The target is a carrier domain-containing protein from Kitasatospora.

Target sequence: MNDPETRESVRAAWTAVLKAEPTSEEDNFFTAGGDSLGVVDLMERVEAALGIEFPLEAVFLDGRFGTVVAECSTRRAAASAGRS

Starting nanobody, numbered sequentially along the chain: QVQLQESGGGLVQAGGSLRLSCAASGRTFNILAMGWFRQAPGKEREFVAAILWIGGRTKYVDSVKGRFTISRDNSKNTVYLEMNSLKPEDTAVYYCGALVLEEGYSGSGEPFTYWGQGTQVTVSS

The two are predicted to dock like this:
């Protein structure tokens, strides 16, 4: 739920791709100027930073910054639990 | 504005194979990604696989990795799902989806997801 590390990694990747920081949880990647190449770039950056598979379904179904953060947090938590 | 037509579903024995197809028509020039979702009775729709239109990157749900392959025909707006080593738990209605970026007057695109009507896949033991 509260995962500031994941949130910061996603924020950094988002900002690098869009050249603008998210202004709220409601920011949509595509409305903020993202495109297909931007999604590829975002995915690569987030995967490198977090060591997870990017939740492409979050973009497919929603595209909001908060949704991407939440789904990334879920996958990161699942990866950690599987190691223990 | 975008119509999706699935085909290739049916009844197959466990261990068998099926190939689903989904053709997009209409205003298709800004498709960003296409993919497959599935829904078994009484369950929520589950992501299965997707392919990005540019670059061709693919993603799969863990339960189908190594068994299902998503691909596209570069000359058509068509996506395929090759399903091998099918299991009874793969039984579901499979829906094709297309994420499209539609142009708005605001100077930015508006994302929208179109869905097909679904094709039934039944895997018997």
């Amino acid at each position: 739920m509260n995962d500031p590390e994941t949130r910061e990694s996603v924020r950094a990747a988002w900002t690098a791709v869009l050249k603008a920081e998210p202004t709220s949880e409601e920011d949509n990647f595509f409305t903020a100027g993202g495109d297909s190449l931007g999604v590829v770039d975002l995915m690569e950056r987030v995967e490198a930073a977090l060591g997870i598979e990017f939740p492409l379904e979050a973009v497919f179904l929603d595209g909001r910054f908060g949704t991407v953060v939440a789904e990334c947090s879920t996958r990161r938590a699942a990866a950690s639990a599987g190691r223990s | 504005q975008v119509q999706l037509q699935e085909s290739g579903g049916g009844l197959v024995q466990a261990g068998g194979s099926l190939r689903l197809s989904c053709a997009a028509s209409g205003r298709t020039f800004n498709i960003l990604a296409m993919g497959w979702f599935r829904q078994a009775p009484g369950k929520e729709r589950e992501f299965v696989a997707a392919i990005l239109w540019i670059g061709g990157r693919t993603k799969y749900v863990d339960s189908v990795k190594g068994r299902f392959t998503i691909s596209r025909d570069n000359s058509k707006n068509t996506v395929y799902l090759e399903m091998n080593s099918l299991k009874p738990e793969d039984t579901a209605v499979y829906y094709c989806g297309a994420l499209v970026l539609e142009e708005g007057y605001s100077g930015s695109g508006e994302p929208f997801t179109y869905w097909g009507q679904g094709t039934q896949v039944t895997v018997s033991s």

All structures and binding effects here were computed, not measured, and the predictions may be mistaken.

## Mutant 1: positions 109 and 113

G109→N + T113→P, both in CDR3, appeared detrimental to predicted binding. G109 had grazed the target's F30 and T31, while T113 had packed against its F60 and hydrogen-bonded to that residue's backbone. The mutant gave no reliable pose. Proline may have distorted the end of the loop, but the two effects could not be separated, and the starting design remained the incumbent, the best so far.

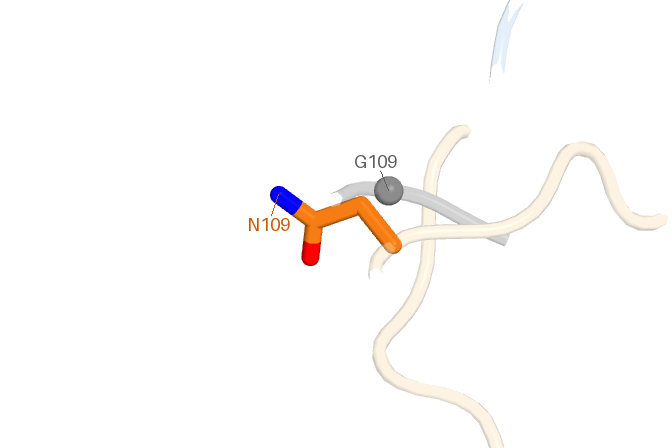
G109→N, with the old side chain gray and the new one orange; target residues, blue in these close-ups, are too distant to be drawn here. These views use one predicted model apiece and draw its polar contacts as dashes; only those that persist from model to model count as bonds in the text.

## Mutant 2: position 33

The binder with A33→I in CDR1 was a stronger predicted hit than the incumbent. Like alanine, isoleucine packed on the target's F60, while the binder's L99 lost its contact with target V59. With no new partner gained, my inference is that a moderately larger aliphatic group filled the space beside the ring better. I33 was carried forward.

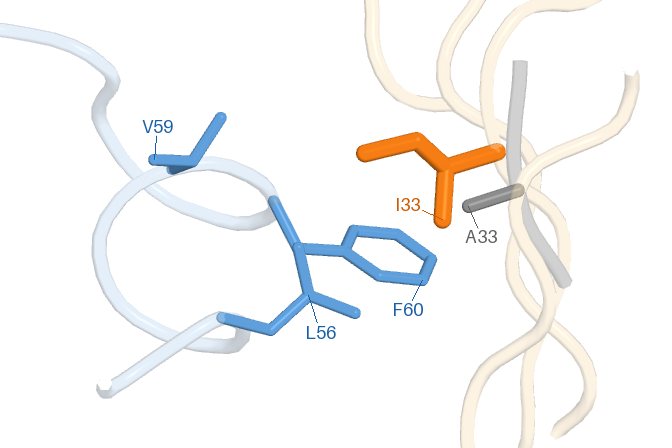
A33→I beside target L56, V59 and F60.

## Mutant 3: positions 33 and 54

In the model, I33→F + I54→V appeared to compromise binding. F33 reached the target's L56 and V59 as well as F60, but the binder's A50 came off F60. In CDR2, the shorter V54 kept target S36 and lost L37. Crowding at 33 or lost reach at 54 could have been responsible, and neither mutation was kept.

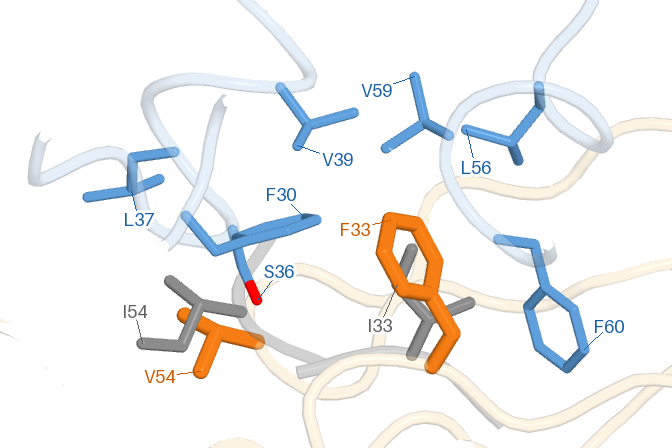
I33→F + I54→V among target F30, S36, L37, V39, L56, V59 and F60.

## Mutant 4: position 99

Swapped into the incumbent, L99→S severely impaired predicted binding. This CDR3 leucine had packed against both F30 and F60 of the target, and with serine the model could not place the binder with confidence. A small polar side chain presumably could not cover the two aromatic rings, which suggested that L99 was an anchor. The leucine stayed.

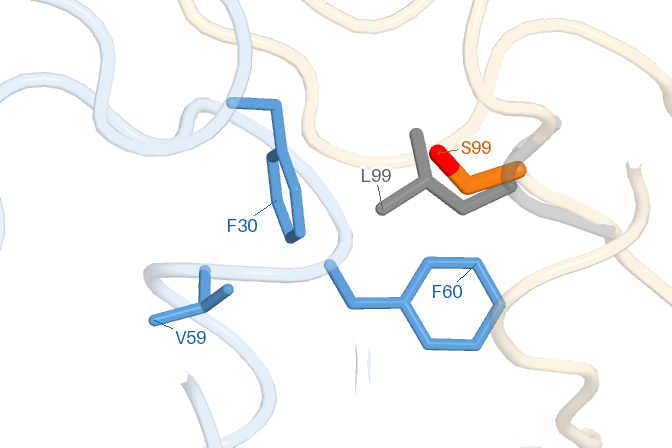
L99→S, laid onto the incumbent's pose, with target F30, V59 and F60.

## Mutant 5: positions 97 and 109

The complex bearing G97→A + G109→P was predicted to be tighter than the incumbent's. At the base of CDR3, alanine's methyl group turned a glancing contact with target F60 into real packing. P109, like the glycine, only brushed target F30 and T31. Replacing glycines can also stiffen a loop and lower the cost of ordering it, so either mutation might have contributed. Both were carried forward.

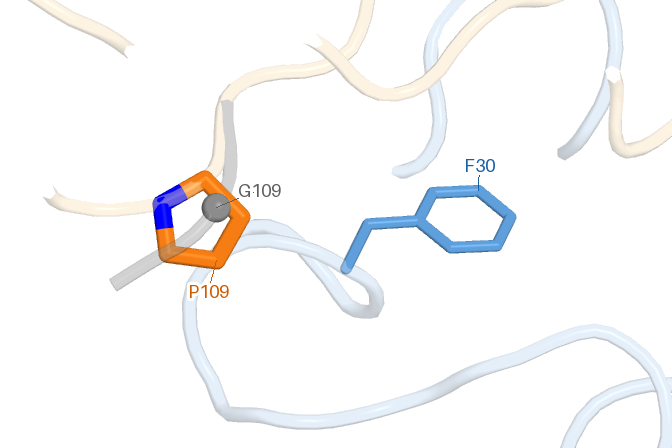
G109→P near target F30.

## Mutant 6: position 113

T113→I appeared beneficial to binding in the prediction. Threonine's hydrogen bond to the backbone of target F60 gave way to isoleucine packing on F30 and F60. The pose shifted: the binder's L32, F37 and R45 picked up target L37, E57 and L61, respectively, while L32 left F30, and I33 and A50 left F60. Nonpolar contact with the rings seemed to be worth more than the hydrogen bond, and this mutant became the incumbent.

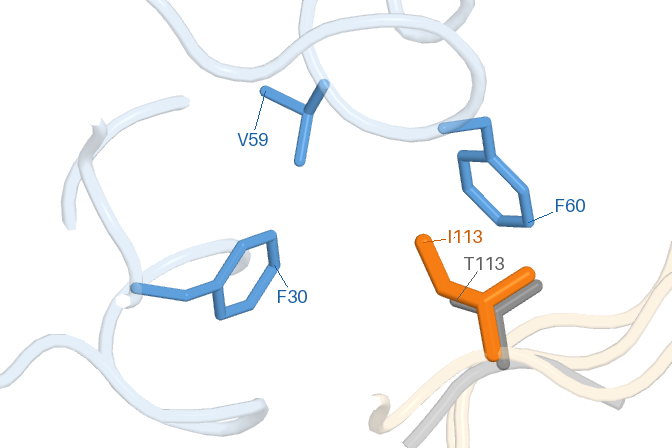
T113→I with target F30, V59 and F60, the old binder laid onto the new pose.

## Mutant 7: position 50

With A50→D in CDR2, the binder was a weaker predicted hit. Alanine had only skimmed target L56, whereas aspartate pressed against L56 and F60. The pose moved, trading several contacts and taking the binder's L32 off target S36 and L37. A carboxylate against these hydrophobic side chains probably gave up water without finding a polar partner. A50 was retained.

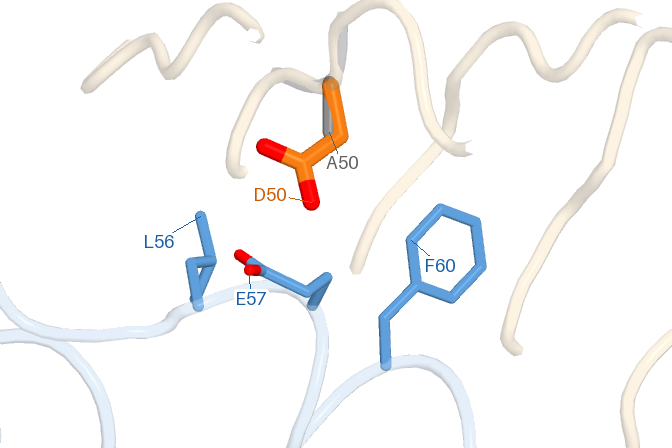
A50→D with target L56, E57 and F60, the old binder laid onto the new pose.

## Mutant 8: positions 50 and 108

According to the prediction, A50→T + S108→E compromised binding. T50 packed on target F60, while in CDR3 E108 made no lasting contact where serine had grazed target F30. The pose shifted again, and the binder's I33 exchanged target L56 for F60. Position 50 may dislike anything larger or more polar than alanine, although the glutamate could share the blame. The incumbent stood.

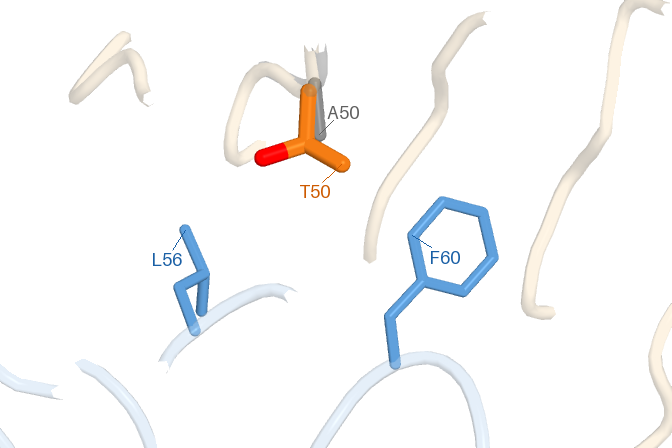
A50→T with target L56 and F60, the old binder laid onto the new pose.

## Mutant 9: position 33

Introducing I33→W greatly impaired modelled binding. Isoleucine had been packing on target L56, and tryptophan lay against F60 instead. The binder repositioned, gaining contacts with target F30, S36 and L37 but losing those of its framework F37 and R45 with target E57 and L61. The indole was probably too bulky for this spot, consistent with the earlier phenylalanine mutant, and it was rejected.

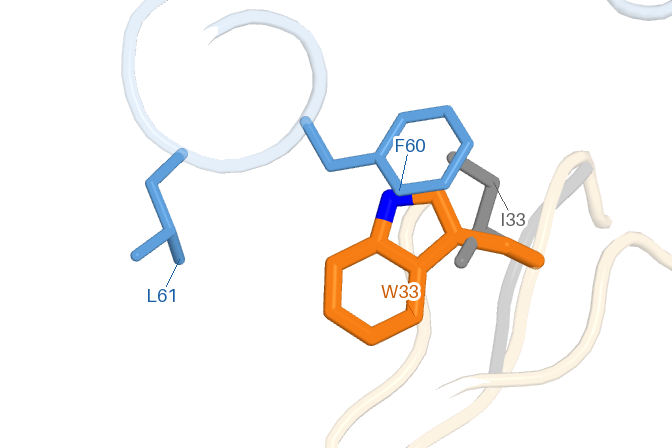
I33→W with target F60 and L61, the old binder laid onto the new pose.

## Mutant 10: position 32

The complex with L32→G was likely looser than the incumbent's, as modelled. This CDR1 leucine had packed on target S36 and L37, whereas glycine scarcely reached S36. The binder's V100 also lost its backbone hydrogen bond to S36. New packing by the binder's I33 and K59 apparently did not compensate, suggesting that position 32 needed a side chain to engage this part of the target. Glycine was discarded.

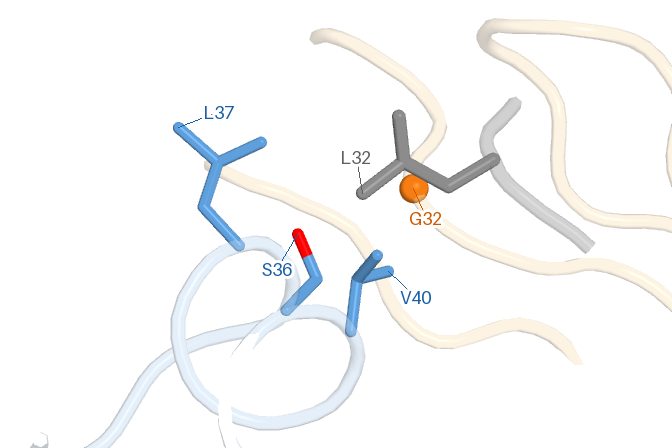
L32→G near target S36, L37 and V40.

## Mutant 11: positions 33 and 107

I33→R + G107→E appeared highly detrimental to predicted binding. I33 had rested on target L56, and G107 in CDR3 had lightly touched target F30 and T31. No trustworthy pose emerged for the mutant. A long, charged arginine in a hydrophobic site was the obvious suspect, but glutamate could also have upset the loop. Neither was kept.

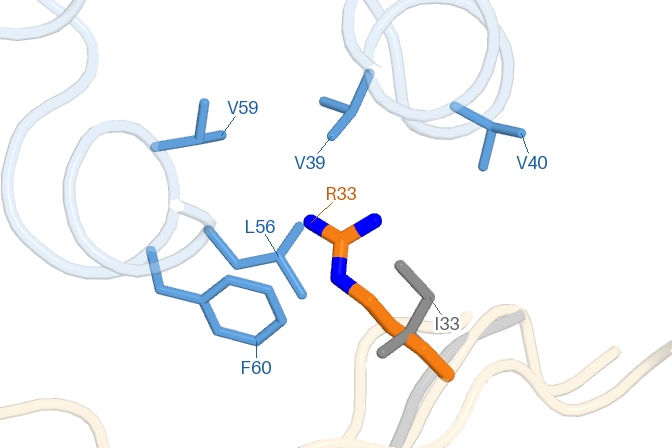
I33→R, laid onto the incumbent's pose, with target V39, V40, L56, V59 and F60.

## Mutant 12: position 100

The binder with V100→S in CDR3 was predicted to be comparable to the incumbent. Valine's backbone hydrogen bond to target S36 disappeared, and serine held no steady contact. In the shifted pose, the binder's L32 moved from target S36 and L37 to F30, while I33 and A50 regained F60. These exchanges may have roughly cancelled, and V100 stayed.

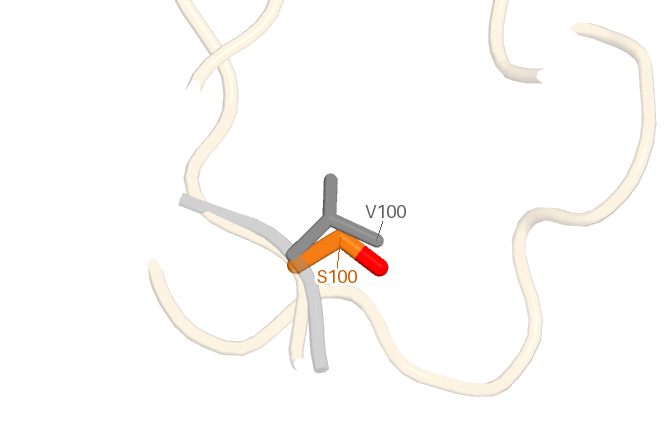
V100→S, the old binder laid onto the new pose, with no target residue close enough to draw.

## Mutant 13: positions 32 and 54

In the calculation, L32→E + I54→R appeared to boost binding. Where leucine had simply packed on target S36 and L37, E32 packed on D35 and S36 and hydrogen-bonded to both the side chain and backbone of S36. I54 had made no steady contact in the incumbent. R54 formed a salt bridge with target D35, made a backbone hydrogen bond to S36 and packed on L37. The pose shifted, returning the binder's I33 and A50 to target F60.

Target S36 lies at the start of a helix, where exposed backbone NH groups tend to welcome a carboxylate, which may explain why glutamate suited it. Neither mutation was tested alone, and both were carried forward.

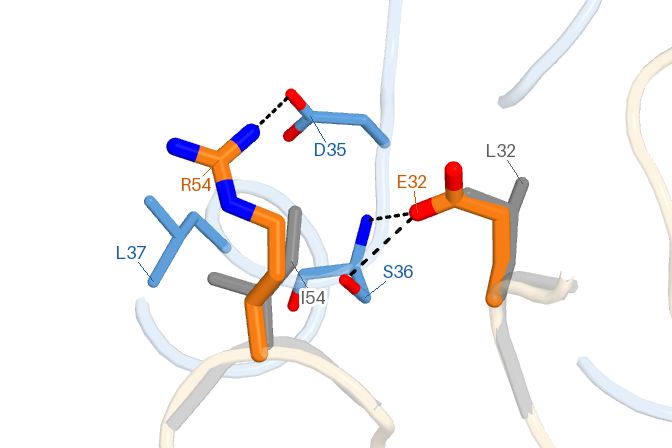
L32→E + I54→R with target D35, S36 and L37, the old binder laid onto the new pose.

## Mutant 14: positions 54 and 59

Placed in the incumbent, R54→Q + K59→T left predicted binding about the same. Q54 kept the contacts with target S36 and L37 but lost the D35 salt bridge. T59, also in CDR2, kept target L56 but gave up lysine's packing on M43 and its salt bridge with E47. The binder's R57 lost its bridge to target E44 too. These ion pairs seemed to add little, perhaps because water competes for such charges. R54 and K59 remained.

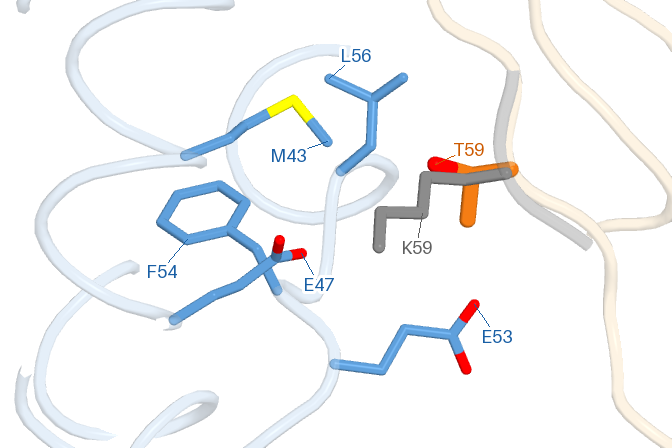
K59→T with target M43, E47, E53, F54 and L56.

## Mutant 15: positions 32 and 99

The complex bearing E32→D + L99→I was predicted to be much looser. D32 preserved glutamate's contacts with target D35 and S36 and added a backbone hydrogen bond. I99 still packed on target F60 but no longer on F30. Given the serine result, I suspect the lost F30 contact, since isoleucine branches closer to the backbone than leucine, although the pair did not isolate it. The incumbent was unchanged.

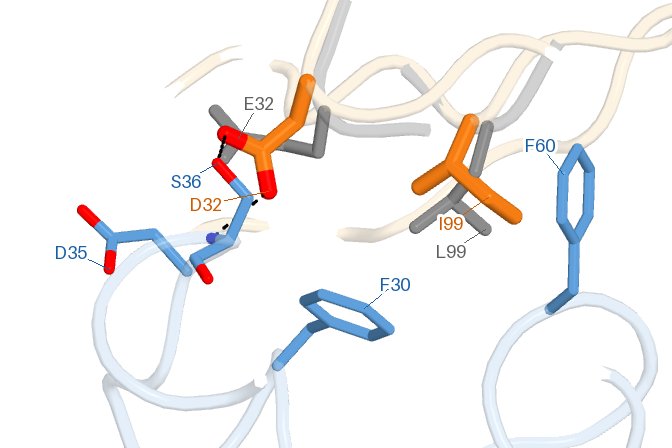
E32→D + L99→I with target F30, D35, S36 and F60.

## Mutant 16: positions 33 and 55

I33→E + G55→D appeared strongly detrimental to modelled binding. E33 lay against target F60 as isoleucine had, and in CDR2 D55 packed on target V40 where glycine had brushed L37. The binder's R54 lost its hydrogen bond to target S36, and R57 its salt bridge with E47. Both mutations put carboxylates against nonpolar groups on an already acidic target, a plausible cause of the loss. Neither was adopted.

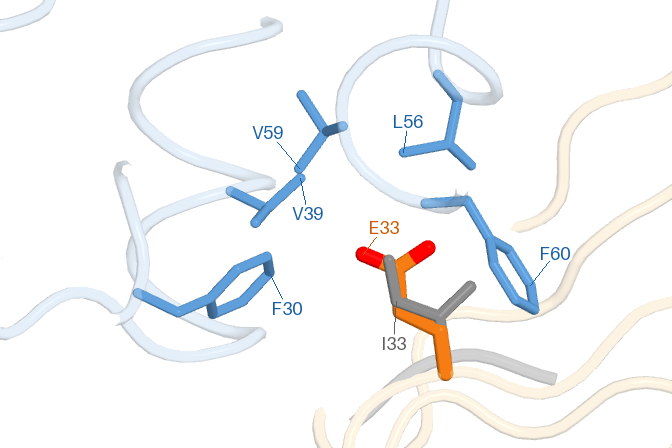
I33→E with target F30, V39, L56, V59 and F60.

## What the predictions favor

The best design was mutant 13, carrying L32→E + A33→I + I54→R + G97→A + G109→P + T113→I. It had a confidently modelled interface and was predicted to bind far better than the starting nanobody.

Final sequence: QVQLQESGGGLVQAGGSLRLSCAASGRTFNIEIMGWFRQAPGKEREFVAAILWRGGRTKYVDSVKGRFTISRDNSKNTVYLEMNSLKPEDTAVYYCAALVLEEGYSGSPEPFIYWGQGTQVTVSS

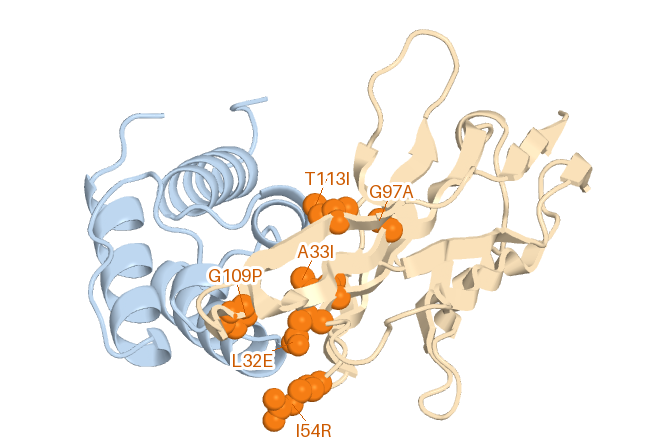
The final complex, with the target pale blue, the binder pale orange and the side chains that differ from the start as orange spheres.

Above all, the predictions favor close nonpolar packing around the target's F60, F30 and L61. The binder supplied it with leucine at 99 spanning both rings, isoleucine at 33 and 113, and alanine at 50 and 97, supported by L101, P111 and framework F37 and W115.

At the target's D35, S36 and L37, they favor a hydrogen-bonding glutamate at binder position 32, together with a long polar side chain at 54, where glutamine may serve as well as arginine. The binder's L52 covered target V39, V40 and L56, while its R57 and K59 paired with target E44 and E47, though those salt bridges looked at least partly dispensable.

The things to avoid are aromatic bulk or charge at 33, larger polar residues at 50, glycine at 32 and replacement of L99, bearing in mind that several of these warnings came from double mutants. Extra contacts alone did not improve predicted binding when the side chain's size or polarity was ill matched to the site.